The target is a heme-binding protein from Halanaerobiales.

Target sequence: MKITLDIAEKIAQKCVDKAEEINVPMIISIMGDDGRLIVFKKMNNALPVSIKISQAKAYTAYALKMRSDELGKLSQPGEMLYGIDTVCDDIVLFGGGIPLKVKGELVGSIGVSGGSVEEDMTVAEAGEEFFNNRYTSN

Starting antibody Fv, each chain numbered sequentially: VH: EVQLVQSGAEVKKPGSSVKVSCKASGYTFSTYDISWVRQAPGQGLEWMGEISGSYGKAYYAQKFQGRVTITADESTSTAYMELSSLRSEDTAVYYCAREDSNDGVFEYWGQGTLVTVSS VL: NFMLTQPHSVSESPGKTVTISCTRSSGLIILQAVQWYQQRPGSAPTTVIYRNIKRPSGVPDRFSGSIDSSSNSASLTISGLKTEDEADYYCQSYDTSTSSTVFGGGTKLTVL

Co-folded model of the target and the binder:
Amino acid sequence: MKITLDIAEKIAQKCVDKAEEINVPMIISIMGDDGRLIVFKKMNNALPVSIKISQAKAYTAYALKMRSDELGKLSQPGEMLYGIDTVCDDIVLFGGGIPLKVKGELVGSIGVSGGSVEEDMTVAEAGEEFFNNRYTSN
Amino acid sequence: EVQLVQSGAEVKKPGSSVKVSCKASGYTFSTYDISWVRQAPGQGLEWMGEISGSYGKAYYAQKFQGRVTITADESTSTAYMELSSLRSEDTAVYYCAREDSNDGVFEYWGQGTLVTVSS
Amino acid sequence: NFMLTQPHSVSESPGKTVTISCTRSSGLIILQAVQWYQQRPGSAPTTVIYRNIKRPSGVPDRFSGSIDSSSNSASLTISGLKTEDEADYYCQSYDTSTSSTVFGGGTKLTVL
């Protein structure tokens, strides 16, 4: 399966809806199976730094095929991937990036930035849940 | 209680247009998508398109692209389907249905609107 | 861009079991969830199975759904048939390549 523009727009809108519910302005990035941006949404008054961070979170989830918070745990001092962000550009070691998978195969990713790490993950998880339930049999 | 109440039956001539309304109540209109599904007499269900309640973007089945326009008015919680260049084979019951926000299942349906196209 | 093919009609006696098939013409049936709707004459459809196997609240457990990868099909099985089960049944899935909802052609169930 490929994530089309239509699918990516709907995923991004579910993220926006959740961000509005929790009252935190966010920036949402949706990438395809090639790690390239399909949809970018900047909510009004979102933090300017989140323009870059949202995209880096989506890229991280694509490139590692794992959540960015999970990568973060593996990348602390003493852990096996410590220093990965010094070797690879555009890698983020904290939550807000989620891979999108169909039957274990990567088809895209979500990146969310604008609040606390917990708030960013909450918003990203809303998009992931919608994708899984609407477009997969996972 | 979620309800979808549609406009009444219509009789139309070939070549004209019809606009069917679907007034939603019992939920926040902007958080759910509305699909339009038709059923010709003795025939199956046919998906025509949908509209996002969040920002009003419509998506259409290829068969109806260019003839159907789906719109929504958030201030009245009402979705609309307009079908142009009507033909006798457009005689059908037209349903609106609300998609579940998680899995997209059509869990709530309007009562249906019969549109008859005859000369 | 696929079709869902159902038998035009099936019939069976009260108390027996019937299975209605839904075959996907291209792409794998396992990739997107299949829903089943029941429609009685003069009424809008109602959901009897969603996400392949789940029953909404109020739907009797004699309704069940299944997927068969080898035949690329979904099935609705109704056991202990009752006269009230006489209706049209539609399967439905999502076509991600065209961003479209796809219904099967429908099956008329007659309970003799």

All structures here were computed rather than measured, and every statement about binding is a prediction from a modeled interface.

## Variant 1: VH E99

VH E99→Y gave a much poorer predicted binder than the starting design. In CDR-H3, E99 had formed a salt bridge with target R134. Tyrosine cannot supply that negative charge, which probably explains the loss, although the variant had no reliable bound structure to inspect.

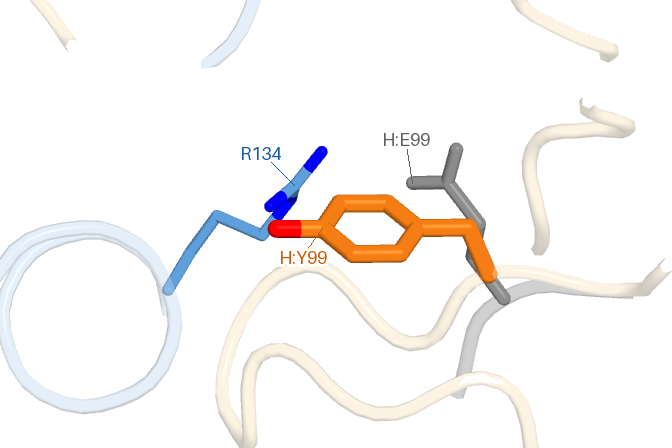
VH E99→Y beside target R134, with the old side chain gray, the new one orange and the target blue. Each close-up shows one of several predicted models, with close polar atoms joined by dashes; the text follows the consensus of the predictions, so the two can differ.

## Variant 2: VH N102, VL L31 and Q32

With VH N102→Q / VL L31→Q / VL Q32→M, predicted affinity was far lower. The original residues had hydrogen-bonded to the backbone of target R134, S137 and Y135, respectively. The Fv could no longer be placed with confidence, and no single mutation could be blamed.

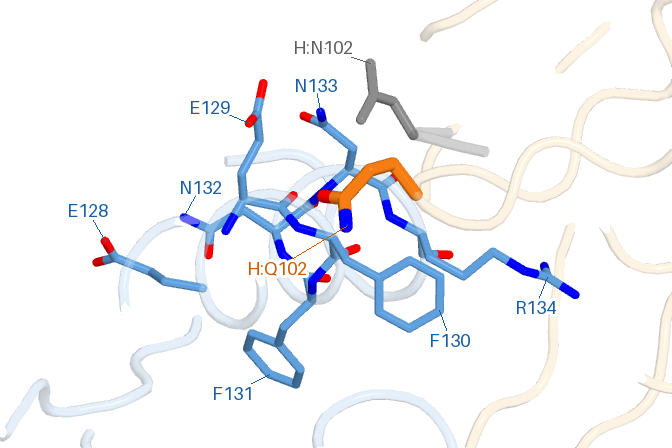
VH N102→Q alongside target residues E128 through R134.

## Variant 3: VL R51

VL R51→N was predicted to be strongly deleterious. From CDR-L2, arginine had donated hydrogen bonds to the backbone of target N133 and T136. No dependable complex emerged, plausibly because asparagine is too short to span that distance.

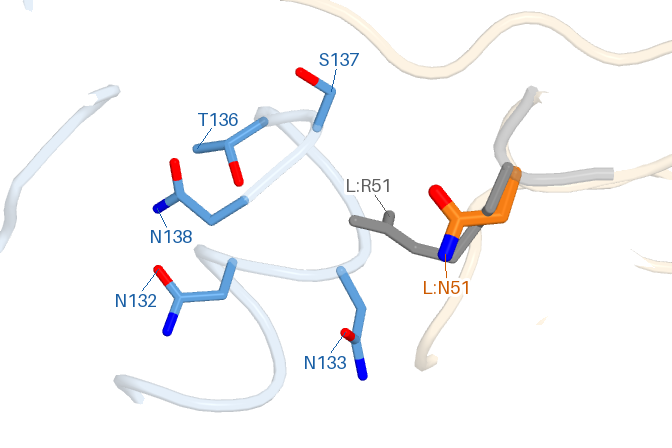
VL R51→N near target N133, T136 and S137.

## Variant 4: VH Y59

VH Y59→F lowered predicted affinity. Either ring at this CDR-H2 position lay against target D6 and K10. Elsewhere, VH D33 even gained a salt bridge to target R134, and VH Y55 met target E9. The contacts did not explain the decline, though a hydroxyl may suit such charged surroundings.

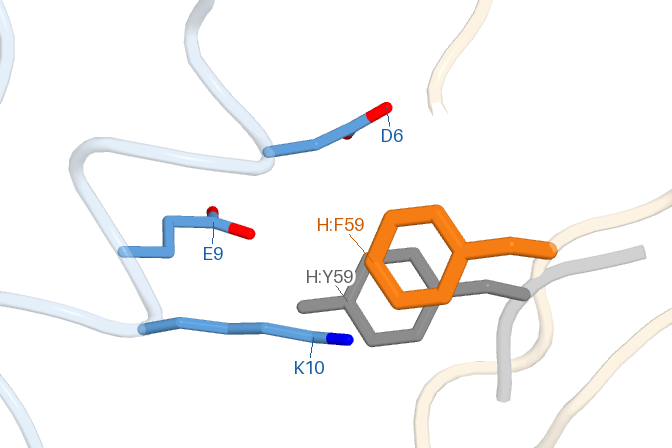
VH Y59→F with target D6, E9 and K10.

## Variant 5: VH Y55, VL L31 and R51

VH Y55→Q / VL L31→Y / VL R51→L made a far poorer predicted binder, with no settled binding mode. VH Y55 had rested on target Q13, while both VL residues held the target's C-terminal backbone. Leucine cannot replace arginine's side-chain hydrogen bonds, so, given variant 3, losing R51 may have been enough.

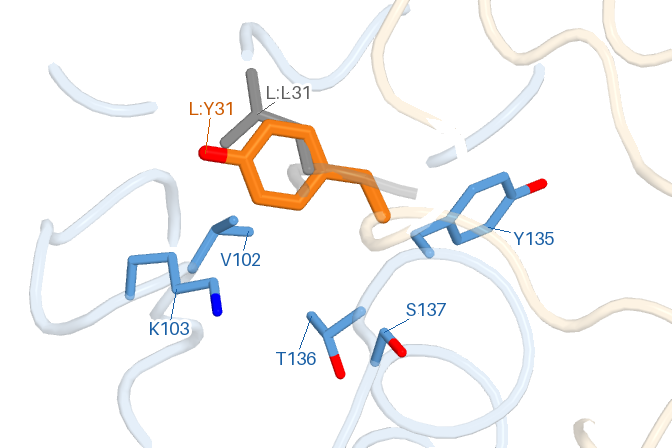
VL L31→Y near target V102, K103 and S137.

## Variant 6: VH Y55 and K57, VL T96

Predicted affinity was much lower for VH Y55→H / VH K57→Y / VL T96→V. VH K57 had paired with target E9, and VL T96 had nestled against target M1, I7 and Y135. Removing the lysine's charge may have hurt, but the structure was too uncertain to separate the effects.

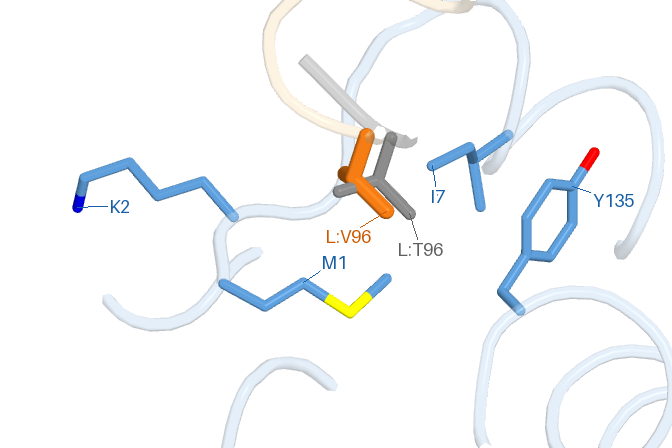
VL T96→V among target M1, K2, I7 and Y135.

## Variant 7: VH K57, VL Q32 and T96

The combination VH K57→S / VL Q32→S / VL T96→F was predicted to be highly deleterious. Short serines replaced side chains that had reached target E9 and the backbone of target Y135. Without a trustworthy complex, the phenylalanine's own effect remained unknown.

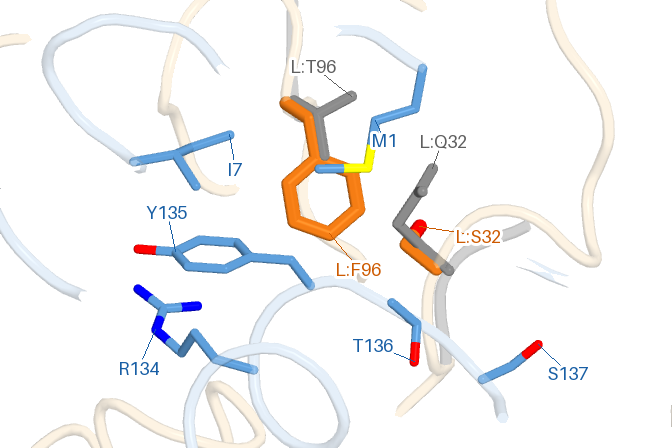
VL T96→F and VL Q32→S with target M1, I7 and Y135.

## Variant 8: VL Y94

VL Y94→W left predicted affinity far lower and the binding orientation unresolved. In CDR-L3, Y94 had packed against target Y135. Tryptophan is also aromatic, so the result suggests that tyrosine's smaller size or its hydroxyl mattered.

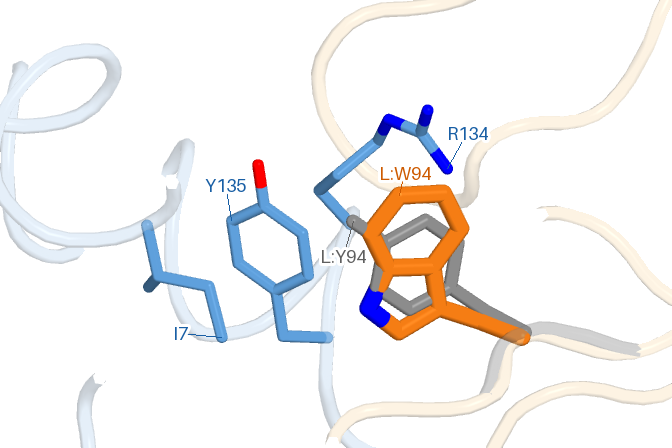
VL Y94→W beside target I7, R134 and Y135.

## Variant 9: VH Y59 and S101, VL L31

VH Y59→Q / VH S101→Y / VL L31→S produced a much poorer predicted binder. It removed the ring lying on target D6 and K10 and added bulk where VH S101 had only grazed target K14 and F130. Lost packing and crowding are both plausible causes, but no reliable structure distinguished them.

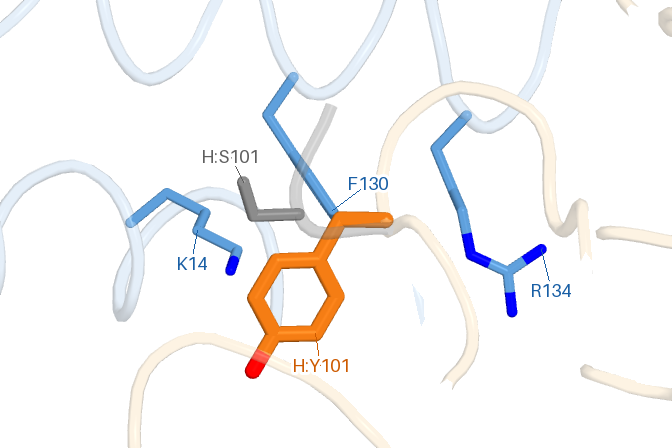
VH S101→Y near target K14, F130 and R134.

## Variant 10: VH G104, VL A33 and S99

For VH G104→F / VL A33→N / VL S99→Y, predicted affinity was sharply lower. VH G104 had brushed target R134, VL A33 had touched target S137, and VL S99 had hydrogen-bonded to target D6. Every replacement was larger, suggesting crowding, though the bound arrangement was uncertain.

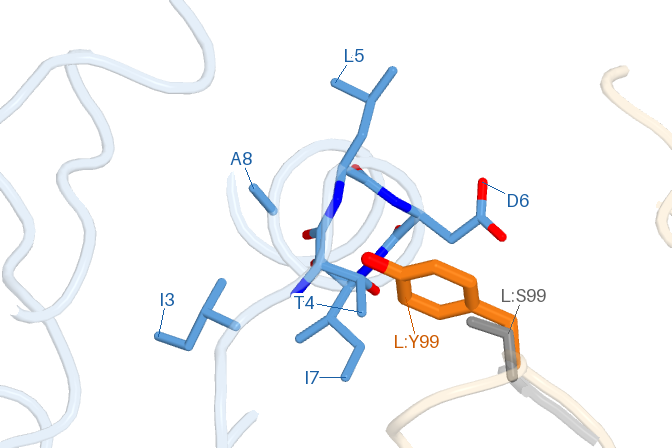
VL S99→Y alongside target residues I3 through A8.

## Variant 11: VH Y55, VL T96 and S99

Together, VH Y55→S / VL T96→W / VL S99→R were predicted to be severely deleterious, and no convincing complex formed. Two bulky CDR-L3 side chains may have been too much where threonine and serine had met target M1, D6 and I7. The starting design remained the running best.

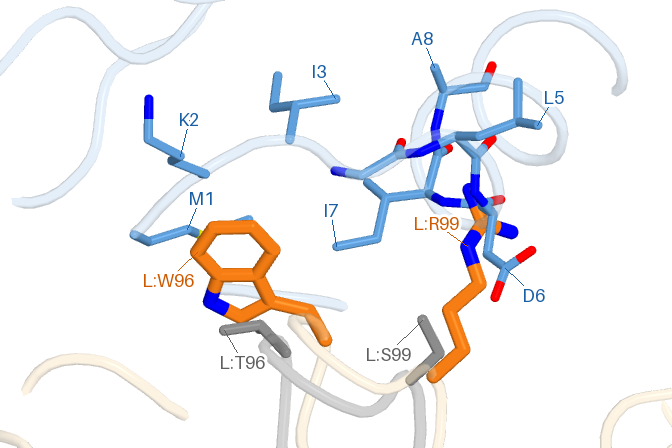
VL T96→W and VL S99→R beside target residues M1 through A8.

## Variant 12: VL I30

VL I30→N gave a better predicted binder and became the running best. This CDR-L1 position kept its backbone hydrogen bond to target S137 and now also leaned on target K103, while VH S54 stopped packing against target Q13. A polar amide may suit the neighborhood of a lysine better than isoleucine does.

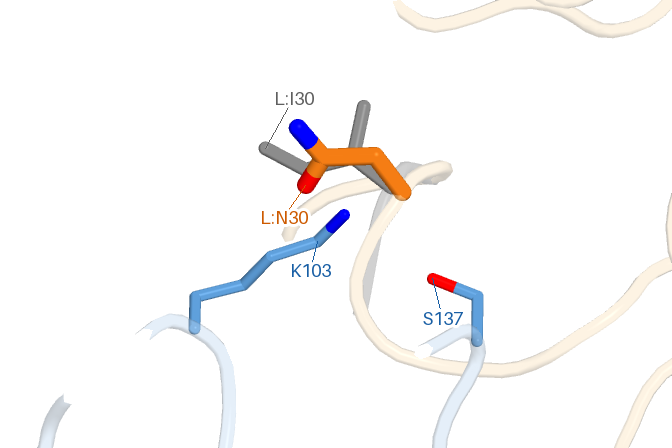
VL I30→N with target K103 and S137.

## Variant 13: VL N30, A33 and T96

VL N30→G / VL A33→T / VL T96→F had far lower predicted affinity than the running best and was not kept. Glycine removed the side chain that had met target K103 and may have loosened CDR-L1. The Fv's placement was doubtful, leaving each mutation's share unclear.

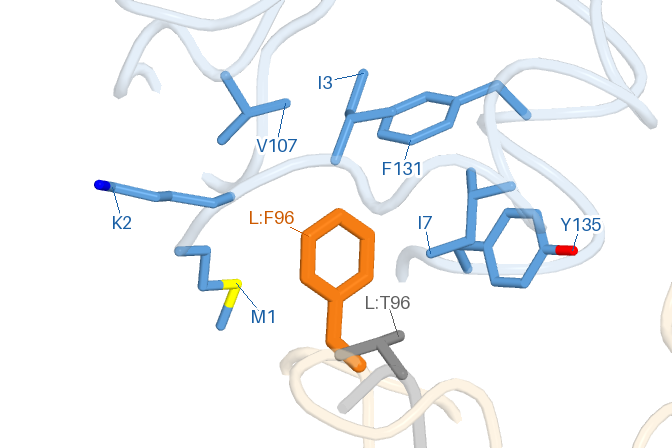
VL T96→F among target M1, I3, I7, V107, F131 and Y135.

## Variant 14: VH Y55 and N102, VL A33

VH Y55→S / VH N102→K / VL A33→T was predicted to be beneficial, and all three mutations were carried forward. VL A33 had only skimmed target T136 and S137. Threonine, adding a hydroxyl and a methyl, hydrogen-bonded to the backbone of target N133 and R134 and packed against both and Y135.

VH S55 still touched target Q13, whereas VH K102 gave up asparagine's backbone bond to target R134 and lay loosely near E129 and N133. VH D33 gained a salt bridge to target K14, and VH S54 hydrogen-bonded to target Q13 and D17, while VL N30 and L31 lost their bonds to target S137. Threonine may have helped, but it was never tested alone and had also appeared in variant 13.

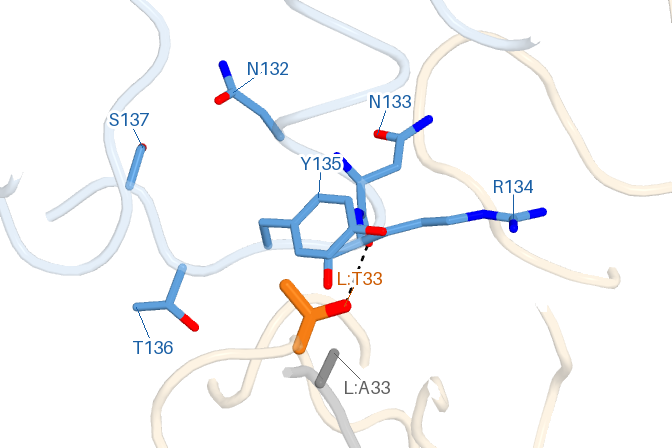
VL A33→T alongside target residues N132 through S137.

## Variant 15: VL L31

With VL L31→E, predicted affinity was much lower, so leucine stayed. It had packed against target V102 and K103, with its backbone bonded to that of target T136. Although no clear binding mode remained to examine, a carboxylate probably suits valine and the hydrocarbon stem of lysine poorly.

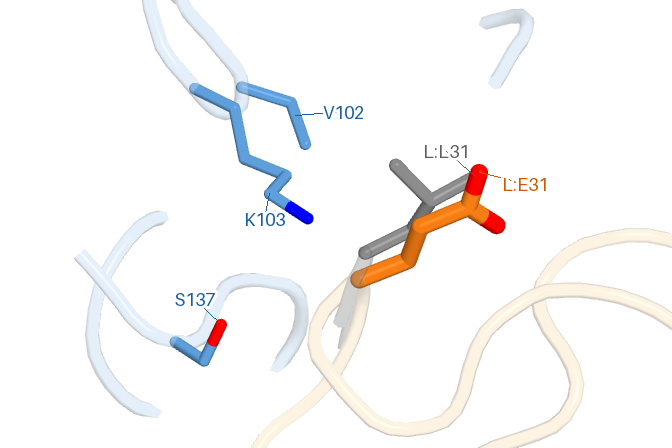
VL L31→E near target V102, K103 and S137.

## Variant 16: VL L28, T96 and S97

Predicted affinity was higher with VL L28→D / VL T96→F / VL S97→D, which became the running best. Threonine had touched target I7 and Y135; phenylalanine also reached M1, K2, I3, V107 and F131, a largely hydrophobic patch suited to an aromatic ring. VL D28, like the leucine before it, made no lasting contact, and VL D97 came only faintly against target M1, K2 and T4.

The Fv also shifted. VH D33 traded target K14 for R134, VH Y59 hydrogen-bonded to target E9, and VH D100 gained a backbone bond to target R134. VH E50 lost its salt bridge to R134, and VH S54 its bond to target Q13. VL F96 is the likeliest contributor, but variants 7 and 13 suggest that any benefit depended on its context.

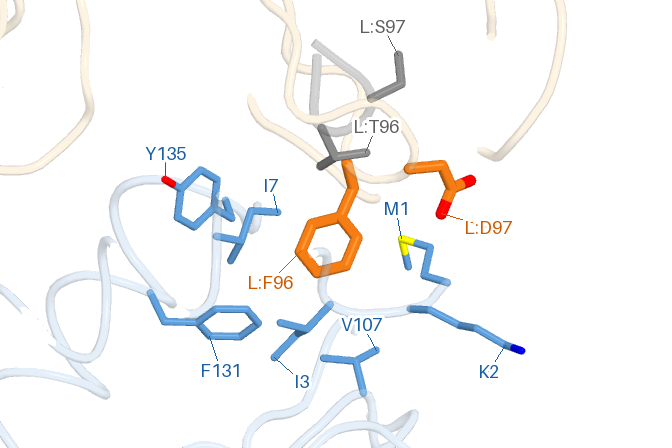
VL T96→F and VL S97→D with target M1, K2, I3, I7, V107, F131 and Y135.

## What the predictions favor

Variant 16 was the best overall and a far better predicted binder than the start. It carried VH Y55→S / N102→K and VL L28→D / I30→N / A33→T / T96→F / S97→D.

Final design: VH: EVQLVQSGAEVKKPGSSVKVSCKASGYTFSTYDISWVRQAPGQGLEWMGEISGSSGKAYYAQKFQGRVTITADESTSTAYMELSSLRSEDTAVYYCAREDSKDGVFEYWGQGTLVTVSS VL: NFMLTQPHSVSESPGKTVTISCTRSSGDINLQTVQWYQQRPGSAPTTVIYRNIKRPSGVPDRFSGSIDSSSNSASLTISGLKTEDEADYYCQSYDFDTSSTVFGGGTKLTVL

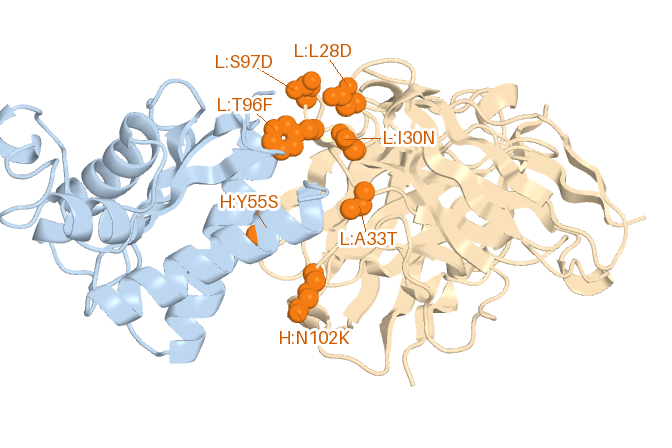
The final complex, with the target pale blue, the binder pale orange and side chains that differ from the start as orange spheres.

On the VH side, the predictions favor complementary charges against the target's helices. In the confidently modeled final complex, VH D33 and E99 paired with target R134, VH E50 with target K10, VH K57 with target E9, and VH K102 with target E129. Tyrosine was preferred to phenylalanine at VH 59.

On the VL side, they favor hydrogen-bond donors at Q32 and R51 long enough to reach the target's C-terminal backbone, and asparagine over isoleucine at position 30. Packing came from VL L31 against target M1, V102 and K103, VL Y94 against target Y135 and, in this final background, VL F96 against the hydrophobic patch.

The clearest things to avoid, each from a single mutation, are removing the acid at VH 99, shortening VL R51, charging VL L31 and enlarging VL Y94. Bulky residues at VH 101, VH 104 and VL 99 also look unfavorable, though they were tested only in combinations.